# Reshaping a nanobody's binding loops

The target is a bacterial transposon-transfer assisting protein.

Target sequence: MNITFEERQLMSLYNTGTRVGLIAALEEMRGYLAADETELRELTDNAAAKLRRMSDAEYDALDLFPDFEKEDMDAE

Starting nanobody, numbered sequentially along its chain: QLQLVESGGGLVQAGGSMRLSCAASGSTFLITAGWHRQAPGKQRELVAAIKLERTSYDDSVKGRFTISRDNTKNTVYLQMNSLKVEDTAVYYCARLNFSSGEALYWGQGTQVTVSS

The two are predicted to dock like this:
Amino acid sequence: MNITFEERQLMSLYNTGTRVGLIAALEEMRGYLAADETELRELTDNAAAKLRRMSDAEYDALDLFPDFEKEDMDAE
Amino acid sequence: QLQLVESGGGLVQAGGSMRLSCAASGSTFLITAGWHRQAPGKQRELVAAIKLERTSYDDSVKGRFTISRDNTKNTVYLQMNSLKVEDTAVYYCARLNFSSGEALYWGQGTQVTVSS
Repeated sequence: MNITFEERQLMSLYNTGTRVGLIAALEEMRGYLAADETELRELTDNAAAKLRRMSDAEYDALDLFPDFEKEDMDAE
Repeated sequence: QLQLVESGGGLVQAGGSMRLSCAASGSTFLITAGWHRQAPGKQRELVAAIKLERTSYDDSVKGRFTISRDNTKNTVYLQMNSLKVEDTAVYYCARLNFSSGEALYWGQGTQVTVSS
């Protein structure tokens, strides 16, 4: 399944550790988008649709970072 | 509705550090956000922006300021290091339009004063 770069970034930002949880997080965020945020809405809908079509095993194979254990990171 | 609440401003000596926070209320997520500042007598200018995982900075602050986000707290931060008197301004958090980068919503602002 082809996941675009922006779709992958959005999935990484909202990743909860399960496919169903990620779908739920994206749907919640979608509900708060302003009317003129059509591109972000479309990106979110496309990402959620791909997550619904994939299996949990395909989801587990994605290289999504859970986020932000604020302590680490670092490139510096 | 959306409210953006800045905190963390105040008085600091030149060379010091300060971290600003911007928490979004009303359940809006800060996927694309920015910090702007306005010094007395000057126009408000974009200082740092974050869009998904990508960041960008005004040249005057590169290497000194870092924008970051914690989605679990729906909060965006600006870490300011090596502060200069020229950084004195009111700093505003904004939610930005994903496509255009224009501010959709502004916070009330927090004063940062850098003394020599």

All structures and binding effects here are computed rather than measured, and they may be mistaken.

## 1. L52K/L104I

The binder's L52, in CDR2, rests against target E6, Q9, L10 and L13, while L104, in CDR3, meets target E37. How does L52K/L104I alter recognition of the target?

Predicted recognition is about unchanged, so the starting design remains the current lead. Both new side chains only graze the target, but the binder shifts, gaining CDR3 contacts with target D36 and E37 that may compensate.

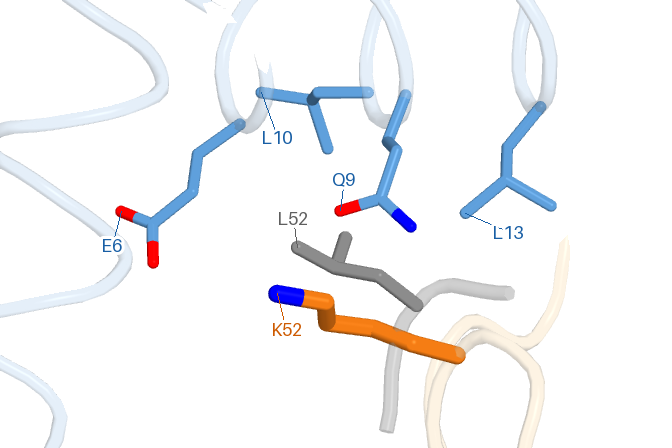
L52K beside target E6, Q9, L10 and L13, with the old side chain gray, the new one orange and target residues blue. The close-ups each come from a single predicted structure, whose polar contacts are dashed; a bond that most other predictions lack is treated as absent in the text.

## 2. I31V/K51R

In CDR1, I31 lies against target Y14, M29 and L40, whereas CDR2's K51 has no steady partner. Does I31V/K51R leave affinity intact?

Predicted affinity actually rises, and this becomes the current lead. In a shifted pose, V31 meets target L13, Y14 and L40, and R51 forms salt bridges with target E6 and E39. Arginine's long reach toward these acids plausibly helps, though neither replacement is tested alone.

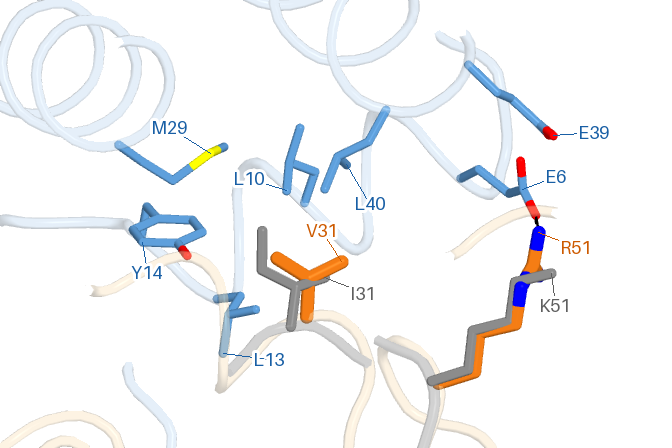
I31V/K51R with target E6, L13, Y14, M29, E39 and L40.

## 3. S27V/R95V/N97K

CDR1's S27 brushes target Y32. In CDR3, R95 forms a salt bridge with target E37, and N97 grazes target D36. How does S27V/R95V/N97K fare against the current lead?

It is predicted to fare far worse and is dropped. No reliable binding pose emerges, so contacts cannot tell us why. One possibility is that nonpolar valine is unwelcome beside the target's charged E37.

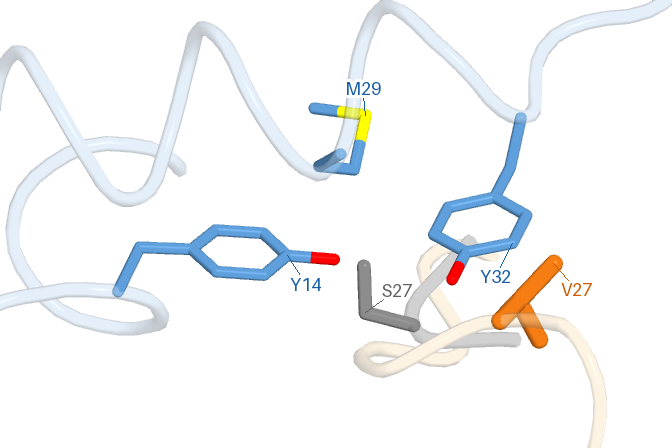
S27V laid onto the earlier pose, near target Y14, M29 and Y32.

## 4. F29N/A33M/R54S

In the current lead, CDR1's F29 and A33 and CDR2's R54 all lack steady target contacts. Can you tell me whether F29N/A33M/R54S affects binding?

It seems to: predicted binding improves, and all three replacements are carried forward. The binder resettles with N29 against target M29, S54 skimming target Q9, and E53 making a backbone hydrogen bond with that glutamine. Binder M33 finds no steady partner. The benefit may come from this overall reseating.

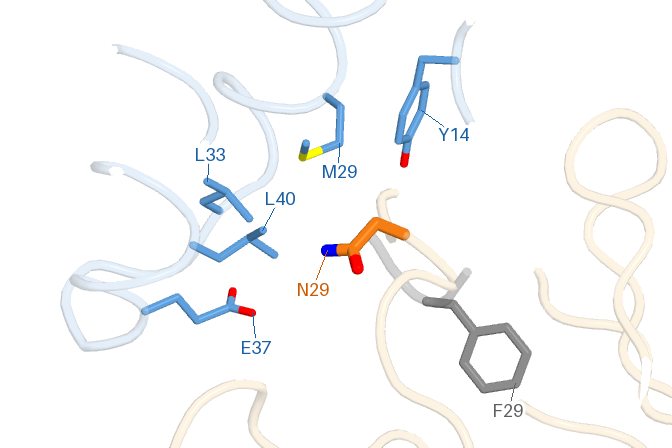
F29N among target Y14, M29, L33, E37 and L40.

## 5. T28V/V31P/S54R

Binder T28 grazes target Y32, V31 leans on target L40, and S54 lightly touches target Q9. How does T28V/V31P/S54R change recognition?

Modelled recognition worsens, so the current lead stays. V28 meets target M29 and Y32, P31 target M29 and L40, and R54 target F5. However, binder S27 and N29 lose their packing, and E53 its backbone hydrogen bond. Proline may constrain CDR1 awkwardly, although the other replacements could contribute.

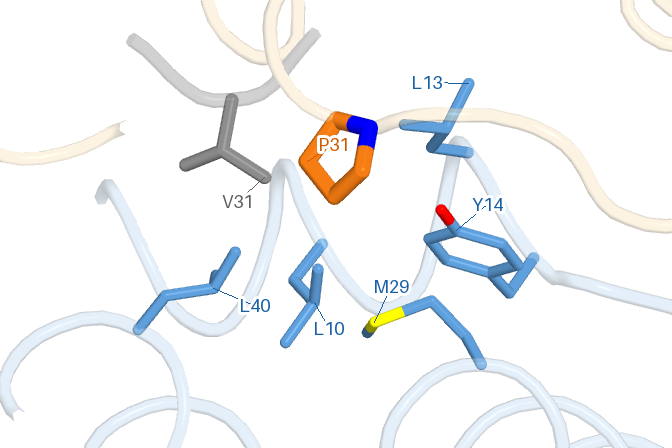
V31P with target L10, L13, Y14, M29 and L40.

## 6. L30D/E53L

CDR1's L30 just reaches target Y14. Binder E53 holds target Q9 but sits near the like-charged target D67. Does affinity survive L30D/E53L?

No, predicted affinity drops sharply, and the variant, lacking a dependable pose, is set aside. Any relief of repulsion may be outweighed by placing aspartate near an aromatic surface, or leucine among polar neighbours.

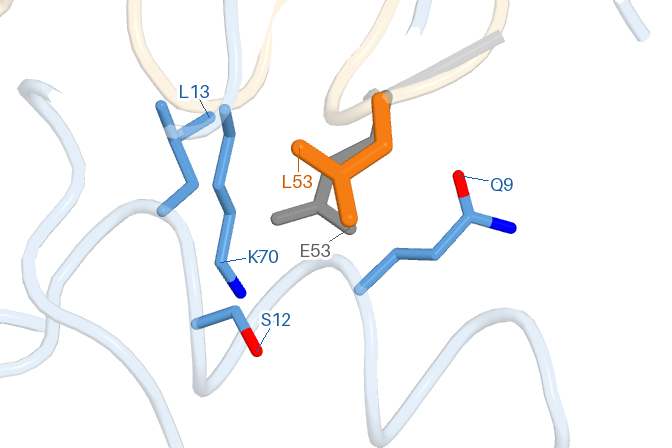
E53L laid onto the earlier pose, near target Q9, S12, L13 and K70.

## 7. R51V/F98I

Binder R51 pairs with target E6, and CDR3's F98 nestles against target E39, L40 and L43. How does R51V/F98I compare with the current lead?

It fares worse in the prediction and is not kept. V51 loses the salt bridge and only grazes target Q9, while I98 no longer reaches target L43. Elsewhere, some hydrogen bonds are traded for others. Lost charge and a smaller hydrophobic side chain are both plausible causes.

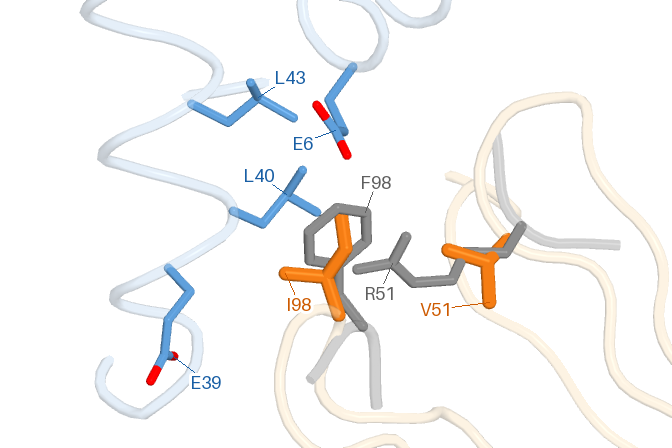
R51V/F98I with target E6, E39, L40 and L43.

## 8. S27F/V31M/E53Q

Binder S27, V31 and E53 sit against target Y32, L40 and Q9, respectively. Would you say S27F/V31M/E53Q affects binding?

It appears to: computed binding weakens greatly, and the current lead stands. M31 adds target L13 and M29, and Q53 gains contacts including a hydrogen bond to target S12. Yet the pose shifts, F27 has no steady partner, and the binder's framework N71 loses its hydrogen bond to the backbone of target L13. Local gains may be costing the wider fit.

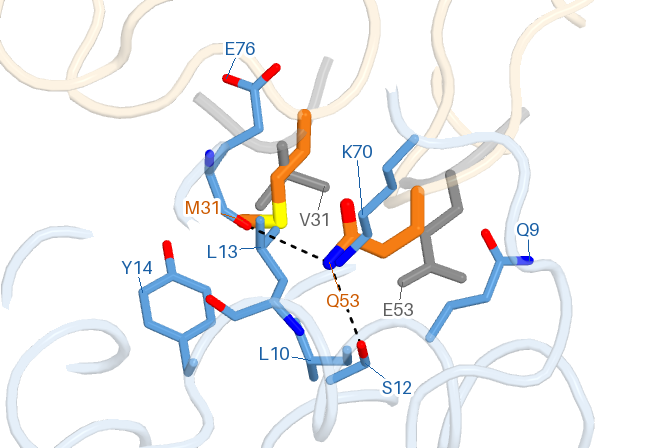
V31M/E53Q with target Q9, L10, S12, L13, Y14 and K70.

## 9. L30Y/S54G/F98H

Binder L30 and S54 skim target Y14 and Q9, respectively, while F98 covers target E39, L40 and L43. What does L30Y/S54G/F98H do to recognition?

Predicted recognition becomes far worse, with no trustworthy pose, and nothing is kept. Histidine may be too polar for the target's leucines, or glycine may loosen CDR2.

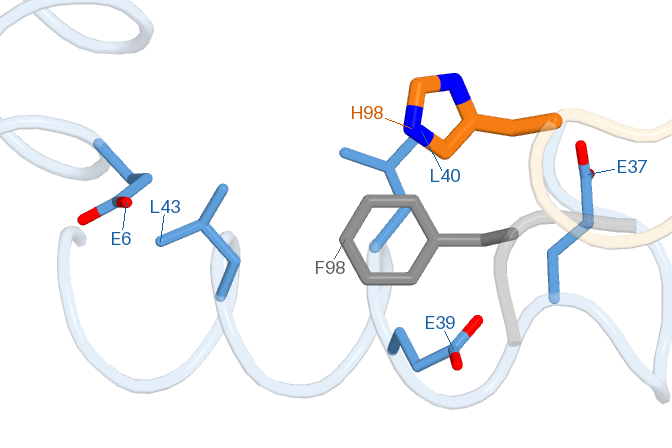
F98H with target E6, E37, E39, L40 and L43.

## 10. S27Y/F98Y

Binder S27 touches target Y32, and F98 lies over target E39, L40 and L43. Does S27Y/F98Y preserve affinity?

Yes, predicted affinity is about the same, and the current lead is retained. Y27 still meets target Y32. Y98 gives up target L43 but hydrogen-bonds to target E6, and binder E53 gains a hydrogen bond to target S12. The polar gains may balance the lost packing.

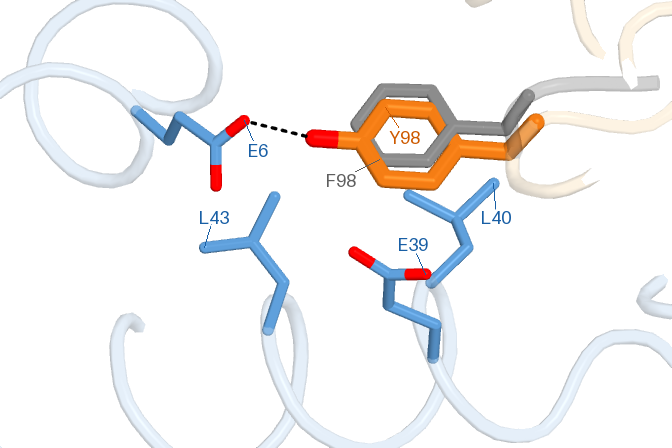
F98Y with target E6, E39, L40 and L43.

## 11. R51H/S54R/F98W

Binder R51 bridges to target E6, S54 grazes target Q9, and F98 covers target E39, L40 and L43. How would you expect R51H/S54R/F98W to fare?

It is predicted to fare far worse than the current lead and is discarded. W98 keeps both target leucines and engages target E37, but in the shifted pose H51 has no steady partner and R54 scarcely reaches target F5. Losing the salt bridge, along with hydrogen bonds from binder E53 and S99, probably contributes.

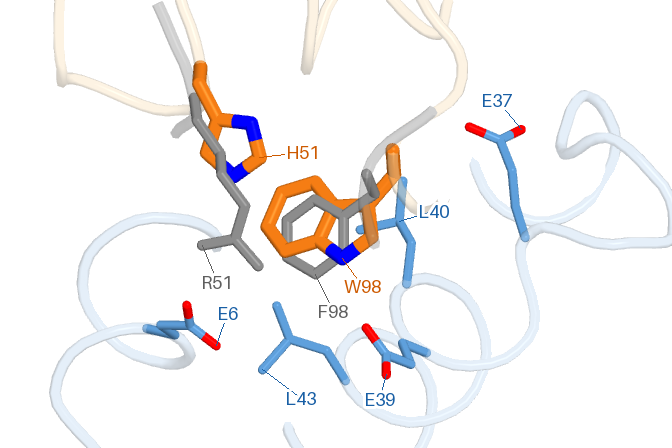
R51H/F98W with target E6, E37, E39, L40 and L43.

## 12. S27G/V31K

In CDR1, S27 rests on target Y32 and V31 on target L40. Can you tell whether S27G/V31K affects binding?

It seems to: predicted binding is much weaker, no convincing pose appears, and the current lead stays. Lysine would bring a charge into a hydrophobic patch, and glycine may make the loop too flexible.

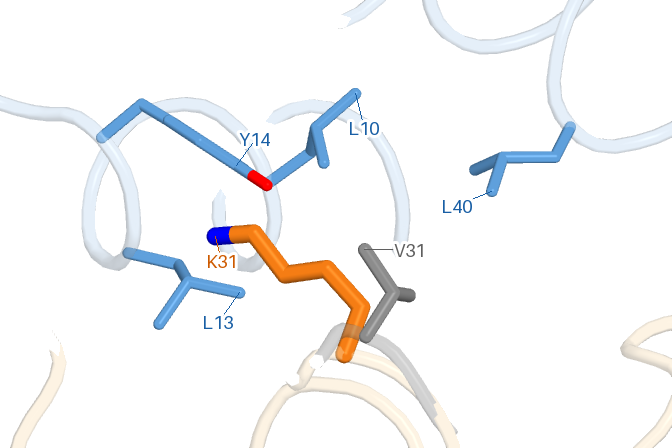
V31K laid onto the earlier pose, near target L10, L13, Y14 and L40.

## 13. R95L/S99R

In CDR3, R95 pairs with target E37, and S99 hydrogen-bonds to target E39. How does R95L/S99R alter recognition?

Modelled recognition deteriorates severely, leaving no credible pose, and both replacements are dropped. Leucine may suit this acidic stretch poorly, while arginine, despite its complementary charge, may not fit where serine does.

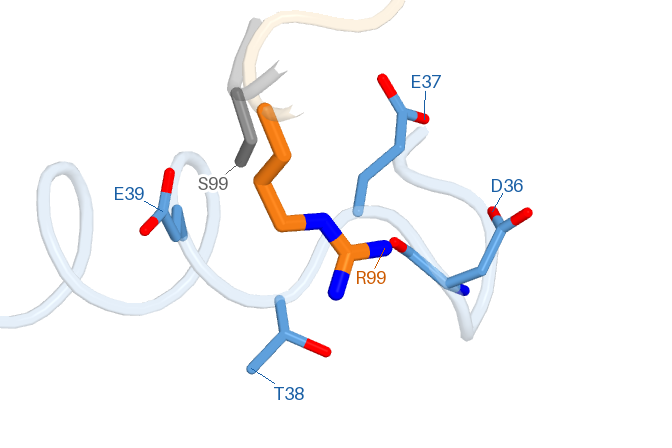
S99R laid onto the earlier pose, near target D36, E37, T38 and E39.

## 14. L30F/S54G/R95P

Binder L30 and S54 lightly touch target Y14 and Q9, respectively, and R95 bridges to target E37. Is affinity intact after L30F/S54G/R95P?

No, expected affinity falls steeply, so the current lead holds. Without a reliable pose the cause is uncertain, but proline could distort the base of CDR3, and glycine could unsettle CDR2.

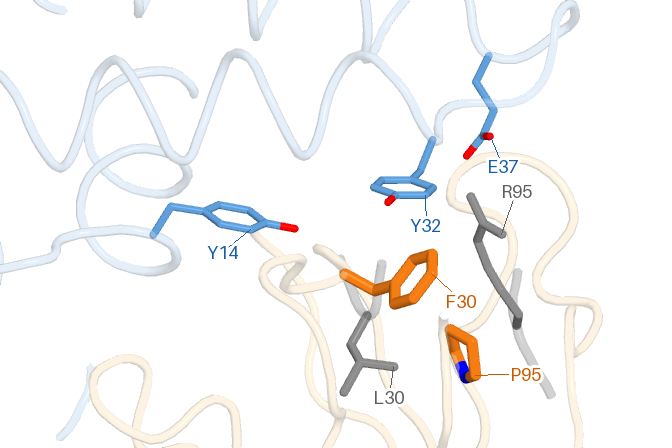
L30F/R95P with target Y14, Y32 and E37.

## 15. S27N/R95H

Binder S27 lies against target Y32, and R95 has its salt bridge with target E37. Briefly, how does S27N/R95H fare against the current lead?

It is predicted to fare better and takes over. N27 keeps the contact with target Y32, H95 only brushes target E37, and binder F98 gains a backbone hydrogen bond with that glutamate. The salt bridge thus looks dispensable here. Histidine may let CDR3 settle while keeping the site polar, though neither replacement can be credited alone.

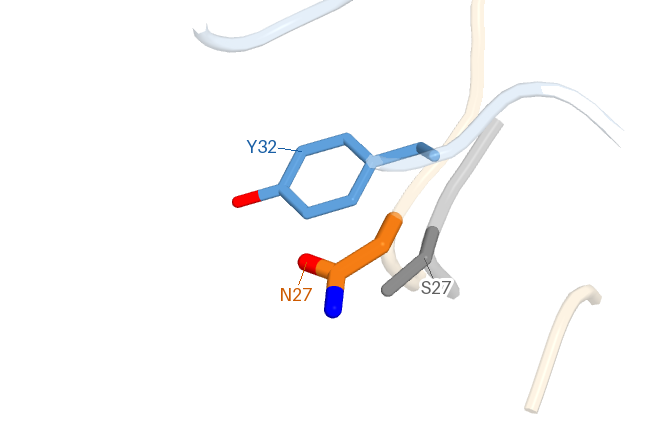
S27N beside target Y32.

## 16. N29T/S54G

Binder N29 leans on target M29, and S54 skims target Q9. Do you think N29T/S54G affects binding?

It appears to: predicted binding weakens drastically, no dependable pose is found, and the variant is dropped. Every variant carrying S54G has ended this way, which casts suspicion on glycine, but branched threonine could also disturb CDR1.

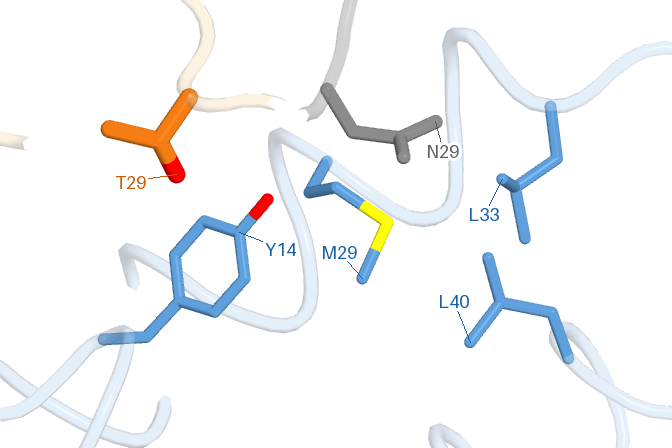
N29T laid onto the earlier pose, near target Y14, M29, L33 and L40.

## What does this target want from a binder?

The best design comes from step 15. It carries S27N/F29N/I31V/A33M/K51R/R54S/R95H and is predicted to bind far better than the starting nanobody.

Final sequence: QLQLVESGGGLVQAGGSMRLSCAASGNTNLVTMGWHRQAPGKQRELVAAIRLESTSYDDSVKGRFTISRDNTKNTVYLQMNSLKVEDTAVYYCAHLNFSSGEALYWGQGTQVTVSS

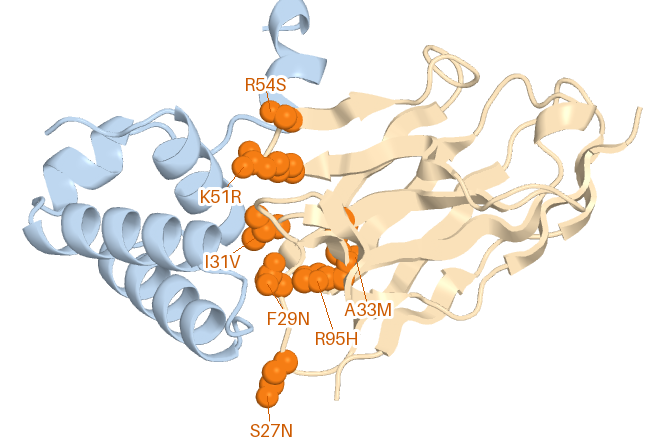
The final complex, with the target pale blue, the binder pale orange and side chains that differ from the start as orange spheres.

The predictions favor hydrophobic packing bordered by polar contacts. Compact, nonpolar V31 suits target Y14 and L40. Aromatic F98 covers target L40 and L43, with tyrosine apparently tolerated. Binder L52 rests on target E6, Q9 and L10, while framework R69 and N71 hold target L13.

Around these, the predictions favor R51 for a salt bridge with target E6, and E53 for hydrogen bonds with target Q9 and S12. Small polar side chains complete the rim: binder N27, N29, N97 and S99 meet target Y32, M29, D36 and E39, respectively. Serine is preferred at binder position 54, and histidine or arginine at 95.

The predictions discourage glycine at binder position 54, nonpolar residues at 95, proline, methionine or lysine at 31, and replacing L30 or R51. Because every replacement comes with others, each of these preferences remains an inference.